Client: The target is a Cro-like regulatory protein: MTEVVPKITIKELRARHNLTQEEFAKSVGTTPQTVSAWEKNQLSISPKNMVVICNKYNIQSSDLYGI

The starting antibody Fv is: VH: QVQLVQSGAEVKKPGASVKVSCKASGYNFLESLIHWVRQAPGQGLEWVGWILLFDGLIFYAQKFRGRVTMTRDTSISTAYMELSRLRSDDTAVYYCARENWDFSDSAGWLDPWGRGTLVTVSS VL: QAVLTQPPSVSGAPGQRVTISCTGSSSKSVSFDYVHWYQQLPGTAPKLLIYEDNKRPSGVPDRFSGSKSGTSASLAITGLQAEDEADYYCQSTDINSRRTVFGGGTQLTVL

Co-folded model of the target and the binder:
Amino acid sequence: MTEVVPKITIKELRARHNLTQEEFAKSVGTTPQTVSAWEKNQLSISPKNMVVICNKYNIQSSDLYGI
Amino acid sequence: QVQLVQSGAEVKKPGASVKVSCKASGYNFLESLIHWVRQAPGQGLEWVGWILLFDGLIFYAQKFRGRVTMTRDTSISTAYMELSRLRSDDTAVYYCARENWDFSDSAGWLDPWGRGTLVTVSS
Amino acid sequence: QAVLTQPPSVSGAPGQRVTISCTGSSSKSVSFDYVHWYQQLPGTAPKLLIYEDNKRPSGVPDRFSGSKSGTSASLAITGLQAEDEADYYCQSTDINSRRTVFGGGTQLTVL
Repeated sequence: MTEVVPKITIKELRARHNLTQEEFAKSVGTTPQTVSAWEKNQLSISPKNMVVICNKYNIQSSDLYGI
Repeated sequence: QVQLVQSGAEVKKPGASVKVSCKASGYNFLESLIHWVRQAPGQGLEWVGWILLFDGLIFYAQKFRGRVTMTRDTSISTAYMELSRLRSDDTAVYYCARENWDFSDSAGWLDPWGRGTLVTVSS
Repeated sequence: QAVLTQPPSVSGAPGQRVTISCTGSSSKSVSFDYVHWYQQLPGTAPKLLIYEDNKRPSGVPDRFSGSKSGTSASLAITGLQAEDEADYYCQSTDINSRRTVFGGGTQLTVL
């Protein structure tokens, strides 16, 4: 089985903006616990949250899912 | 009221391709997922894949990778599913369905469904 | 592999209570999200019946209810009526693979 390998991680994205997990979570309307889960498996990002993140940070959804 | 209107029934020969359309009305087309789900005669529901309408991101069920293409045309609020190299066991009703989201981080539910498009593949 | 298992058929008499189970595969690599339920009357498209385990959309009578415990979800129909004769499907998403999964469907017969 081939694992999905994202082109950018949530951790890398928040580091680019000098954000903690809590600050990143607030910026997209979720919790730090949810952001932590996303960093462990980026397929756990729902498509709804994908739209929010991609719009906020001007990135492509394929970069986060690795598709 | 949100509606999904699908294209009409198709009869195809093995080896051909079919492209089914799903036109949305009554909601913001770009802020949803459209799923494609098929049902062979007398059988259950089988997920084909989804398309994220905001930017065209696609996710196909493994069984259909290499034969299915999902696209959308945002100017006419329409999603498409094309299935190539048709076989007789591709005979089914093909549904589109919109995934609804709430404020949670969870995957949504499918509502509404289109009425379905019968695709018959016969030699 | 993410699989939702339903009984192929259930039956009940008018006025009785029936339940339909939906059991998710037990694997460390699979994590199912909420369970949703659809009713499919003969010759029609599926229709949303229950969403997010136990929520009823407007227009669905309260004699339909859903529940979930662990990897097992259940649809209950009380006060069974002839028009409840239909196929019922559960559906969820495996969060780990992002795949959408339907149960095999349950044919409800009203005797």

Consultant: Every structure and binding outcome here comes from computational prediction, not from measurement.

Client: Numbering sequentially along each chain, is the effect of heavy Leu52Phe on affinity positive, negative, or null?

Consultant: Positive, and predicted to be large. In CDR-H2, leucine rests against target Val51 alone, whereas phenylalanine reaches target Pro47, Met50, Val51, Ser61 and Tyr65. The ring probably fills a largely hydrophobic hollow. Elsewhere, heavy Trp50 shifts from target Tyr65 to Ile67, heavy Asp105 gains packing and a hydrogen bond with target Trp38, and heavy Asp102 and Phe103 lose their backbone hydrogen bonds to target Lys48. This variant becomes the reference, on which further changes are made.

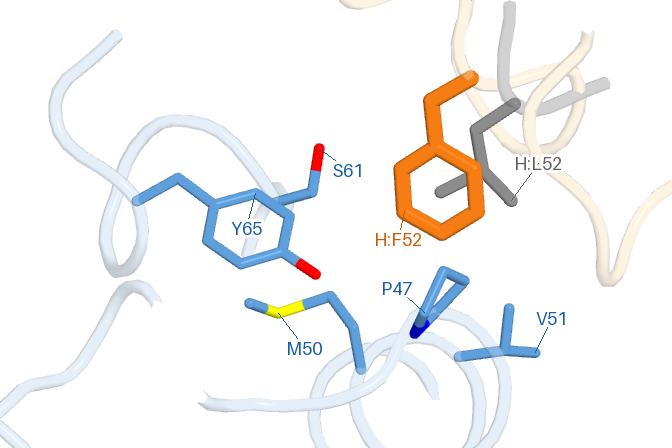
Heavy Leu52Phe, with the old side chain gray, the new one orange, and target Pro47, Met50, Val51, Ser61 and Tyr65 blue. In every panel, a dashed line is a polar contact in that particular model; the text follows the consensus of the predictions, so the two can differ.

Client: Describe how the heavy Trp101Phe variant binds compared with the reference.

Consultant: It is predicted to bind more weakly. The CDR-H3 tryptophan lies against target Lys48, and phenylalanine touches both Lys48 and Pro47, so the contacts don't explain the loss. Tryptophan stays.

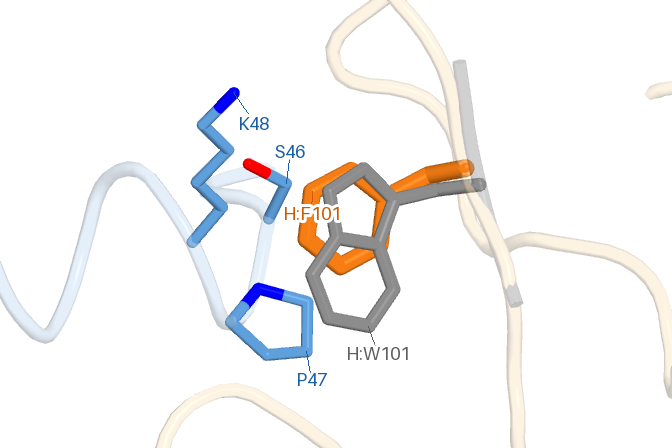
Heavy Trp101Phe beside target Ser46, Pro47 and Lys48.

Client: How does light Ile95Thr fare?

Consultant: About equally, in the prediction. This CDR-L3 residue hydrogen-bonds to target Asn41 through its backbone before and after, which may be why a smaller, polar side chain matters little. The reference is unchanged.

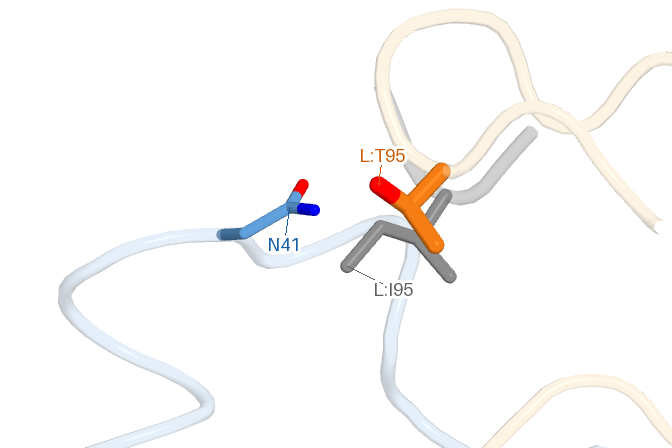
Light Ile95Thr beside target Asn41.

Client: Heavy Glu31Ala: good idea or bad idea for binding?

Consultant: Bad idea; predicted binding drops. The CDR-H1 glutamate grazes target Pro47, Lys48 and Val51, while alanine no longer reaches Lys48. Losing a loose attraction between opposite charges is a plausible cause. Glutamate is kept.

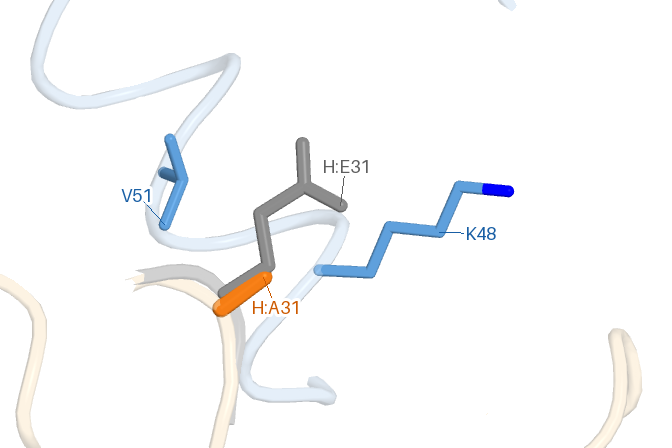
Heavy Glu31Ala near target Lys48 and Val51.

Client: True or false: heavy Phe52Tyr binds less tightly than the reference.

Consultant: True, it is expected to bind less tightly. Tyrosine keeps the packing with target Pro47, Met50, Val51 and Ser61 and adds hydrogen bonds to the backbone of Pro47 and Val51, but loses Tyr65. Fitting a hydroxyl into this hydrophobic spot may cost more than those bonds repay, so phenylalanine stays.

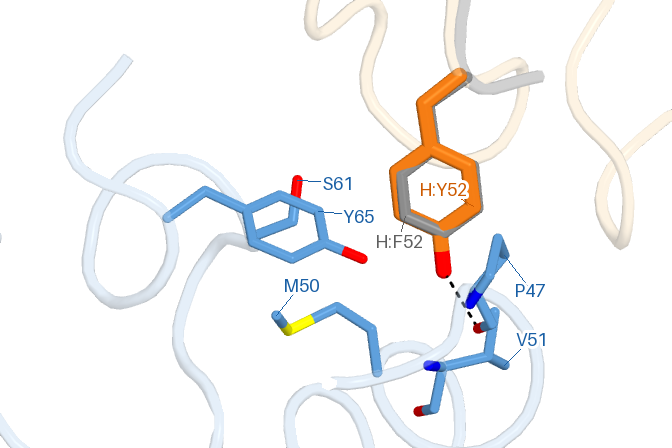
Heavy Phe52Tyr among target Pro47, Met50, Val51, Ser61 and Tyr65.

Client: Is the combined effect of heavy Ile58Thr, Trp101Phe and Ser106Gly positive, negative, or null?

Consultant: About null, as modelled. Heavy position 58 loses its faint touch on target Ile67, and the ring at heavy 101 moves from target Lys48 to Pro47. Heavy Gly106 forms a backbone-to-backbone hydrogen bond with target Ser44, where serine has no stable contact, and heavy Asp105 slips off target Thr34. Since Trp101Phe alone is unfavorable, the other changes may compensate. None is carried forward.

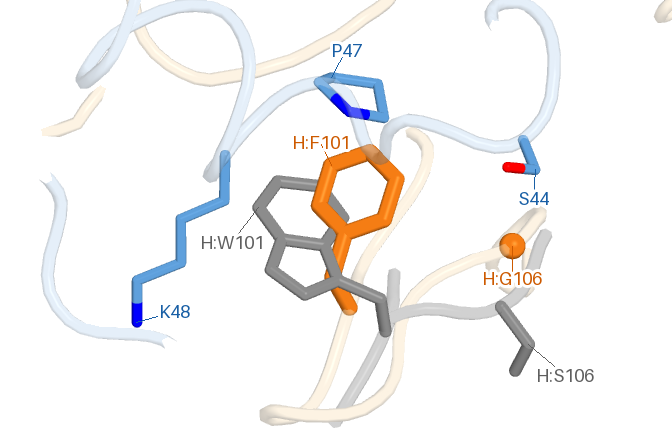
Heavy Trp101Phe and Ser106Gly with target Ser44, Pro47 and Lys48.

Client: Describe how a variant with heavy Phe52Val, heavy Asp105Thr and light Arg98Glu binds.

Consultant: Far more weakly than the reference, by prediction, and with no reliable placement on the target. It gives up the ring at heavy 52, the aspartate that hydrogen-bonds to target Trp38, Ser46 and Asn49, and the arginine that bonds to the backbone of target Leu43. Any of these losses could matter, and the variant is dropped.

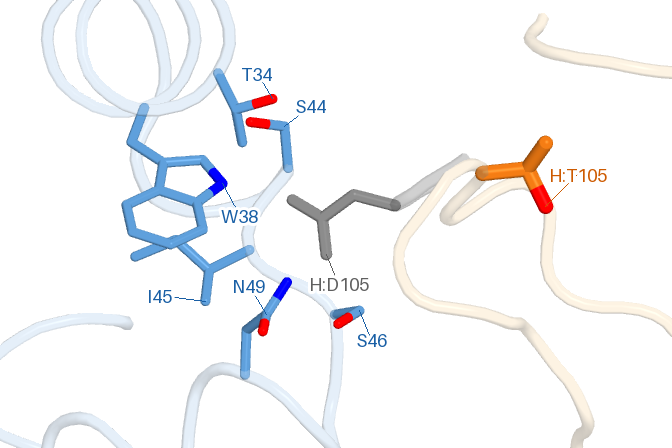
Heavy Asp105Thr, laid onto the reference pose, near target Thr34, Trp38, Ser46 and Asn49.

Client: Briefly, how do heavy Glu31Val, Ile58Trp and Glu99Val fare together?

Consultant: Far worse, in the model. Heavy Val31 settles against target Lys48 and Val51, but heavy positions 58 and 99 lose their slight contacts with target Ile67 and Pro47, respectively. Heavy Trp101 also leaves target Lys48, heavy Asp105 leaves target Thr34, and light Ile95 loses its bond to target Asn41. Such scattered losses suggest shifted loops, though no single change can be blamed. The reference stands.

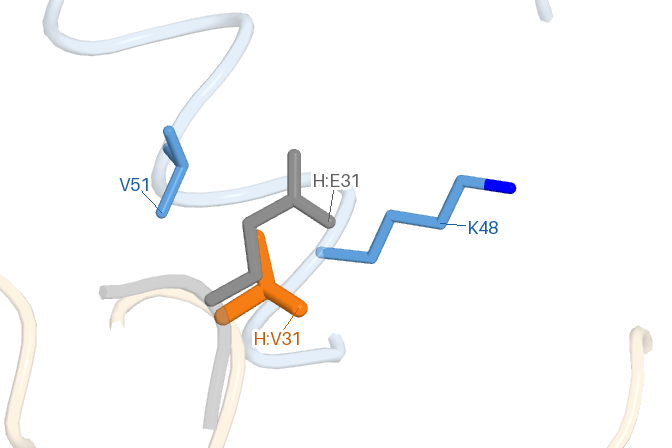
Heavy Glu31Val beside target Lys48 and Val51.

Client: Heavy Leu30Thr, Phe54Tyr and Trp101Phe: good idea or bad idea?

Consultant: Bad idea; computed binding drops sharply. Heavy position 30 stops brushing target Val51. Heavy Tyr54 still lies on target Val51 and Cys54 but trades packing on Asn55 for a hydrogen bond, and heavy Phe101 meets target Pro47 instead of Lys48. Trp101Phe may contribute, as it is unfavorable alone, but these modest shifts don't explain so large a drop. All three are discarded.

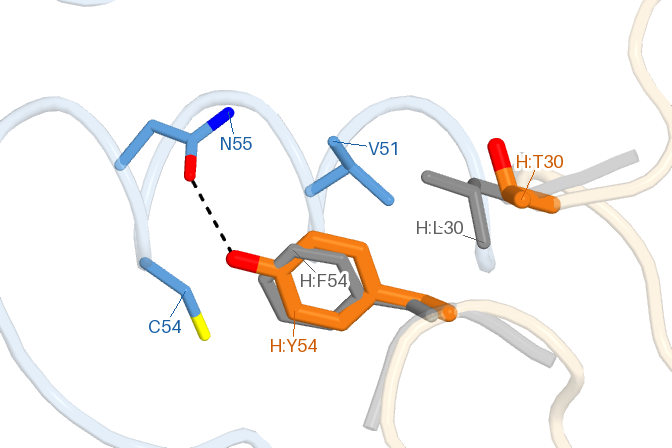
Heavy Phe54Tyr and Leu30Thr with target Val51, Cys54 and Asn55.

Client: True or false: the variant with heavy Leu33Arg, Trp50Ile and Phe52Tyr binds less tightly than the reference.

Consultant: True, far less tightly by prediction, and no dependable complex emerges. In the reference, heavy Leu33 covers target Pro47, heavy Trp50 meets target Ile67, and heavy Phe52 sits in its hollow. Adding a charge and a hydroxyl while removing a large ring plausibly spoils this hydrophobic surface. Nothing is kept.

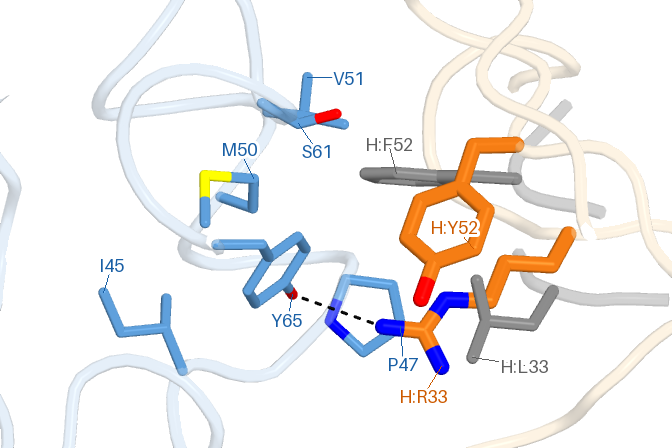
Heavy Phe52Tyr and Leu33Arg near target Ile45, Pro47, Met50, Val51 and Tyr65.

Client: Are heavy Phe52Tyr, heavy Phe103His and light Ser97Asn together positive, negative, or null for affinity?

Consultant: Strongly negative, as computed. Of phenylalanine's target partners, heavy Tyr52 retains only Val51, packing there and bonding to its backbone. Heavy 103 and light 97 lose marginal contacts with target Lys48 and Leu43, respectively, and heavy Asp105 leaves target Thr34. The drop exceeds that of Phe52Tyr alone, suggesting the other changes add harm. The reference remains.

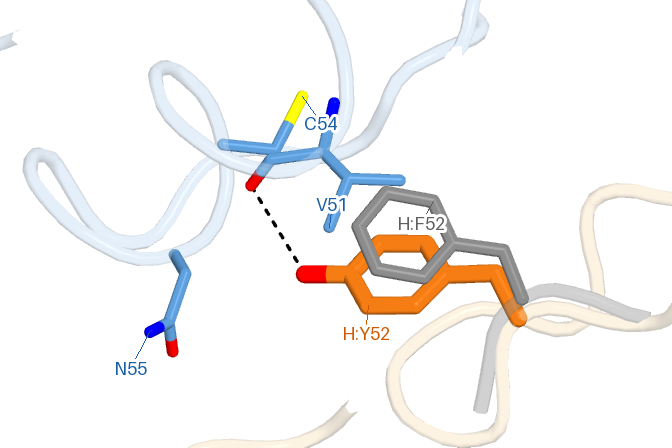
Heavy Phe52Tyr, with the reference binder laid onto the new pose, near target Val51, Cys54 and Asn55.

Client: Describe how heavy Asp55Gly binds compared with the reference.

Consultant: It is predicted to bind much more weakly, and its position on the target is uncertain. The CDR-H2 aspartate hydrogen-bonds to both the backbone and the side chain of target Ser61. Glycine has no carboxylate to do that and may also loosen the loop. Aspartate looks like a polar anchor, and it stays.

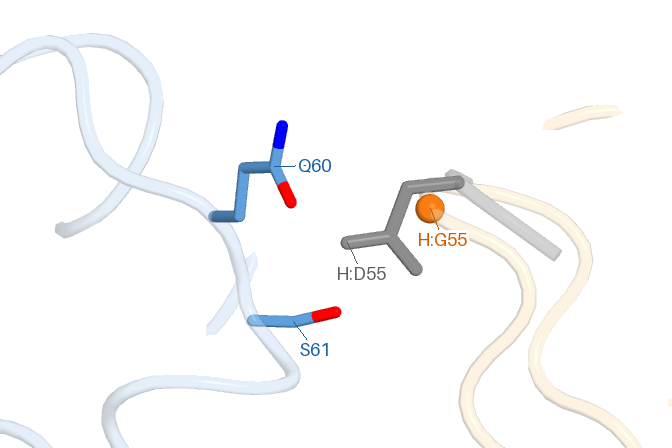
Heavy Asp55Gly beside target Gln60 and Ser61.

Client: How does a variant with heavy Asp55Asn, heavy Asp105Ile and light Ser97Thr fare?

Consultant: Far worse, in a prediction that yields no trustworthy arrangement. It removes the carboxylate facing target Ser61 and the one facing target Trp38, Ser46 and Asn49. Light Ser97 only skims target Leu43, so the aspartates are the likelier cause, though their effects can't be separated. The variant is set aside.

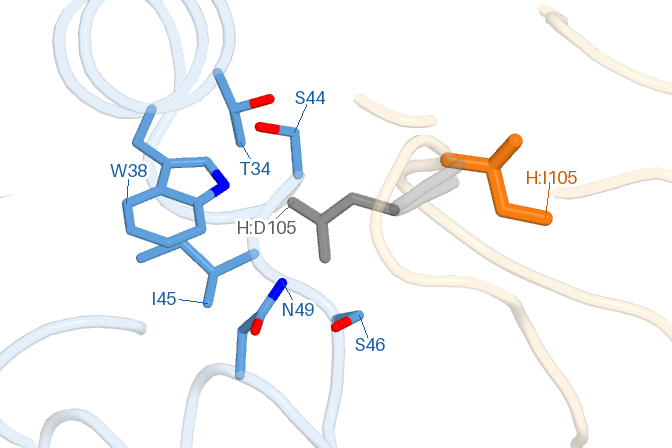
Heavy Asp105Ile, laid onto the reference pose, near target Thr34, Trp38, Ser46 and Asn49.

Client: Heavy Phe54Leu: good idea or bad idea?

Consultant: Bad idea; modelled affinity falls. Leucine holds target Val51 and Cys54 but misses Asn55. Heavy Phe52 also loses target Pro47 and Tyr65, and heavy Asp105 stops packing against target Ser46. New hydrogen bonds, from the heavy Phe103 backbone to target Lys48 and from light Asn96 to target Asn41, don't make up for it. Heavy Phe54, which may help seat the neighboring ring, is retained.

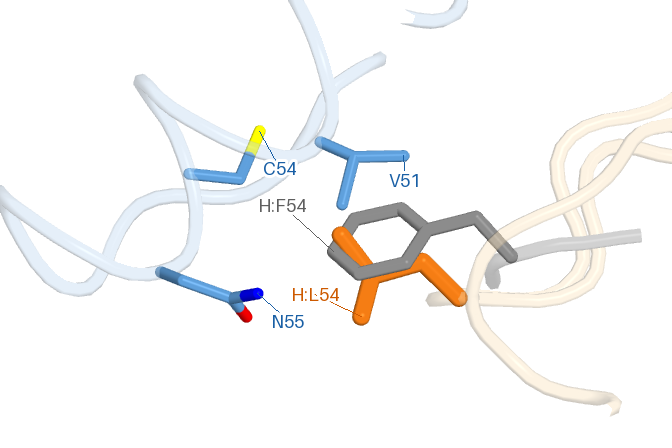
Heavy Phe54Leu with target Val51, Cys54 and Asn55.

Client: True or false: combining heavy Leu33Trp, heavy Phe54Ile and light Arg98Val weakens binding.

Consultant: True, the expected loss is large, and the model finds no convincing fit. The changes add bulk at target Pro47, take the ring off target Val51, Cys54 and Asn55, and remove the side chain that bonds to target Leu43. Crowding and lost contacts could both contribute. The reference is unchanged.

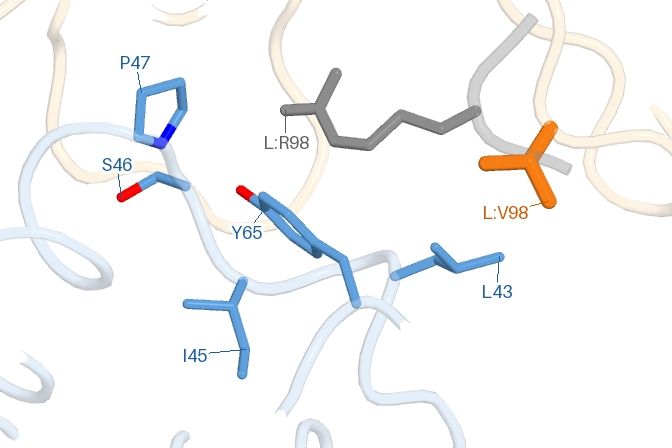
Light Arg98Val, laid onto the reference pose, near target Leu43, Ile45 and Tyr65.

Client: Is the effect of heavy Phe52Thr positive, negative, or null?

Consultant: Negative by a wide predicted margin, with no well-defined complex. Small, polar threonine presumably can't span target Pro47, Met50, Val51, Ser61 and Tyr65 as the ring does. With nothing else changed, this points to heavy Phe52 as central, and it stays.

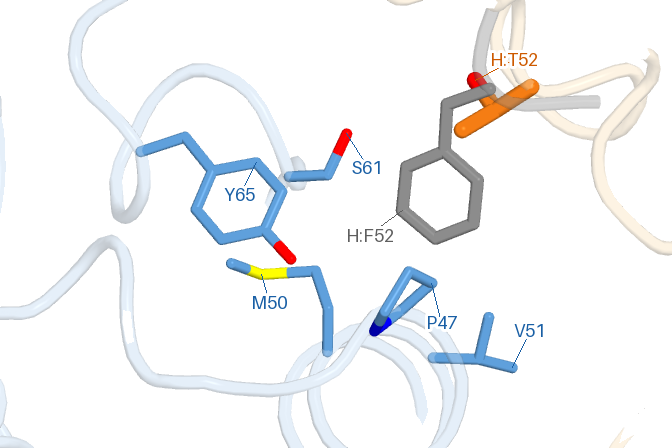
Heavy Phe52Thr among target Pro47, Met50, Val51, Ser61 and Tyr65.

Client: Describe how light Arg98Ile binds compared with the reference.

Consultant: Much more weakly, as modelled. Isoleucine still rests on target Leu43 and adds Ile67, but can't donate arginine's hydrogen bond to the Leu43 backbone. Heavy Leu57 also loses target Ser61, heavy Asp105 loses target Thr34, and light Ile95 loses its bond to target Asn41. Arginine may hold CDR-L3 in place in a way that hydrophobic contact alone doesn't. It is kept.

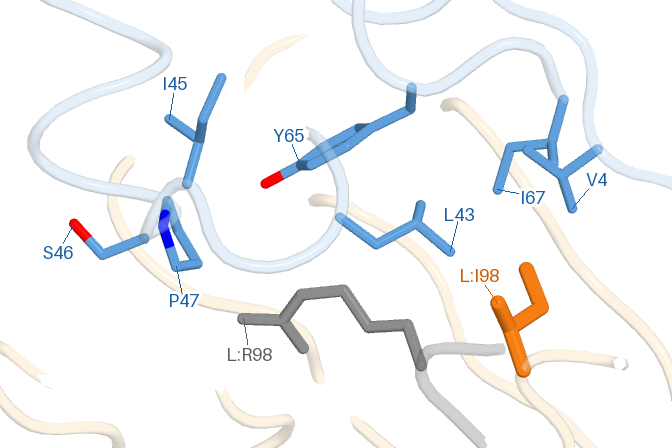
Light Arg98Ile near target Leu43, Ile45, Tyr65 and Ile67.

Client: How does a variant with heavy Ser106Glu, heavy Gly108Ser and light Ile95Thr fare?

Consultant: It is predicted to fare better. Neither heavy position has a lasting target contact before or after, and light Thr95 keeps the backbone bond to target Asn41. The gains lie elsewhere: heavy Glu31 now presses against target Lys48, and heavy Trp101 against target Ser46. Since Ile95Thr alone is neutral, the CDR-H3 changes may help by shaping their loop, but neither is tested separately. All three enter the new reference.

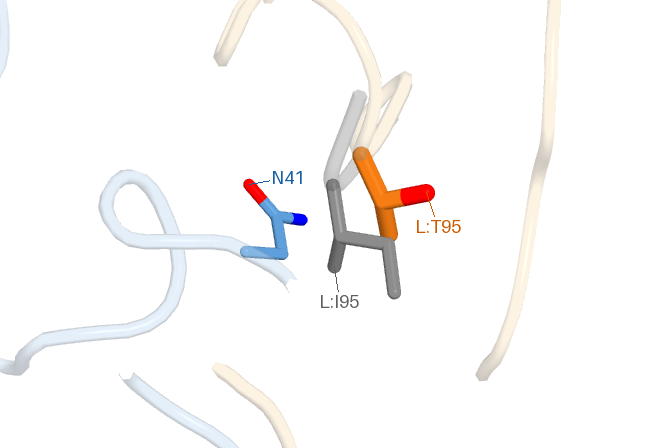
Light Ile95Thr next to target Asn41.

Client: Which design is best overall?

Consultant: That one, carrying heavy Leu52Phe, Ser106Glu and Gly108Ser with light Ile95Thr. Its predicted binding is far better than the starting design's, and its sequence is: VH: QVQLVQSGAEVKKPGASVKVSCKASGYNFLESLIHWVRQAPGQGLEWVGWIFLFDGLIFYAQKFRGRVTMTRDTSISTAYMELSRLRSDDTAVYYCARENWDFSDEASWLDPWGRGTLVTVSS VL: QAVLTQPPSVSGAPGQRVTISCTGSSSKSVSFDYVHWYQQLPGTAPKLLIYEDNKRPSGVPDRFSGSKSGTSASLAITGLQAEDEADYYCQSTDTNSRRTVFGGGTQLTVL

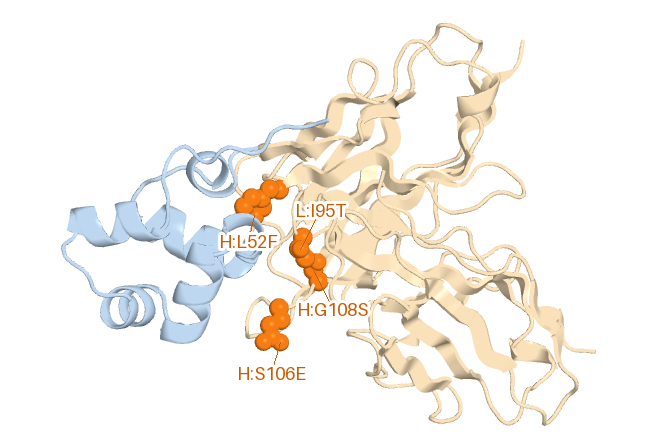
The final complex, with the target pale blue, the binder pale orange, and side chains that differ from the start as orange spheres.

Client: What does this target want from a binder?

Consultant: The predictions favor a hydrophobic center flanked by specific hydrogen bonds. Heavy 52 does best as phenylalanine, among target Pro47, Met50, Val51, Ser61 and Tyr65, and heavy 54 prefers phenylalanine to leucine over target Val51, Cys54 and Asn55. Heavy Leu33 and Trp101 cover target Pro47, while heavy Trp50, Leu57 and Phe59 gather around target Ile67. Of those supporting residues only Trp101 is tested alone, and it beats phenylalanine.

The favored polar partners are heavy Asp55 for target Ser61, light Arg98 for the target Leu43 backbone, and heavy Glu31 near target Lys48. Heavy Asp105 looks important for target Trp38, Ser46 and Asn49, though it is only ever changed alongside other residues. There is room to vary light 95 and heavy 106 and 108.

The predictions argue against shrinking heavy Phe52 or adding a hydroxyl to it, and against replacing the charged partners with tiny or hydrophobic side chains, even where that brings extra contact.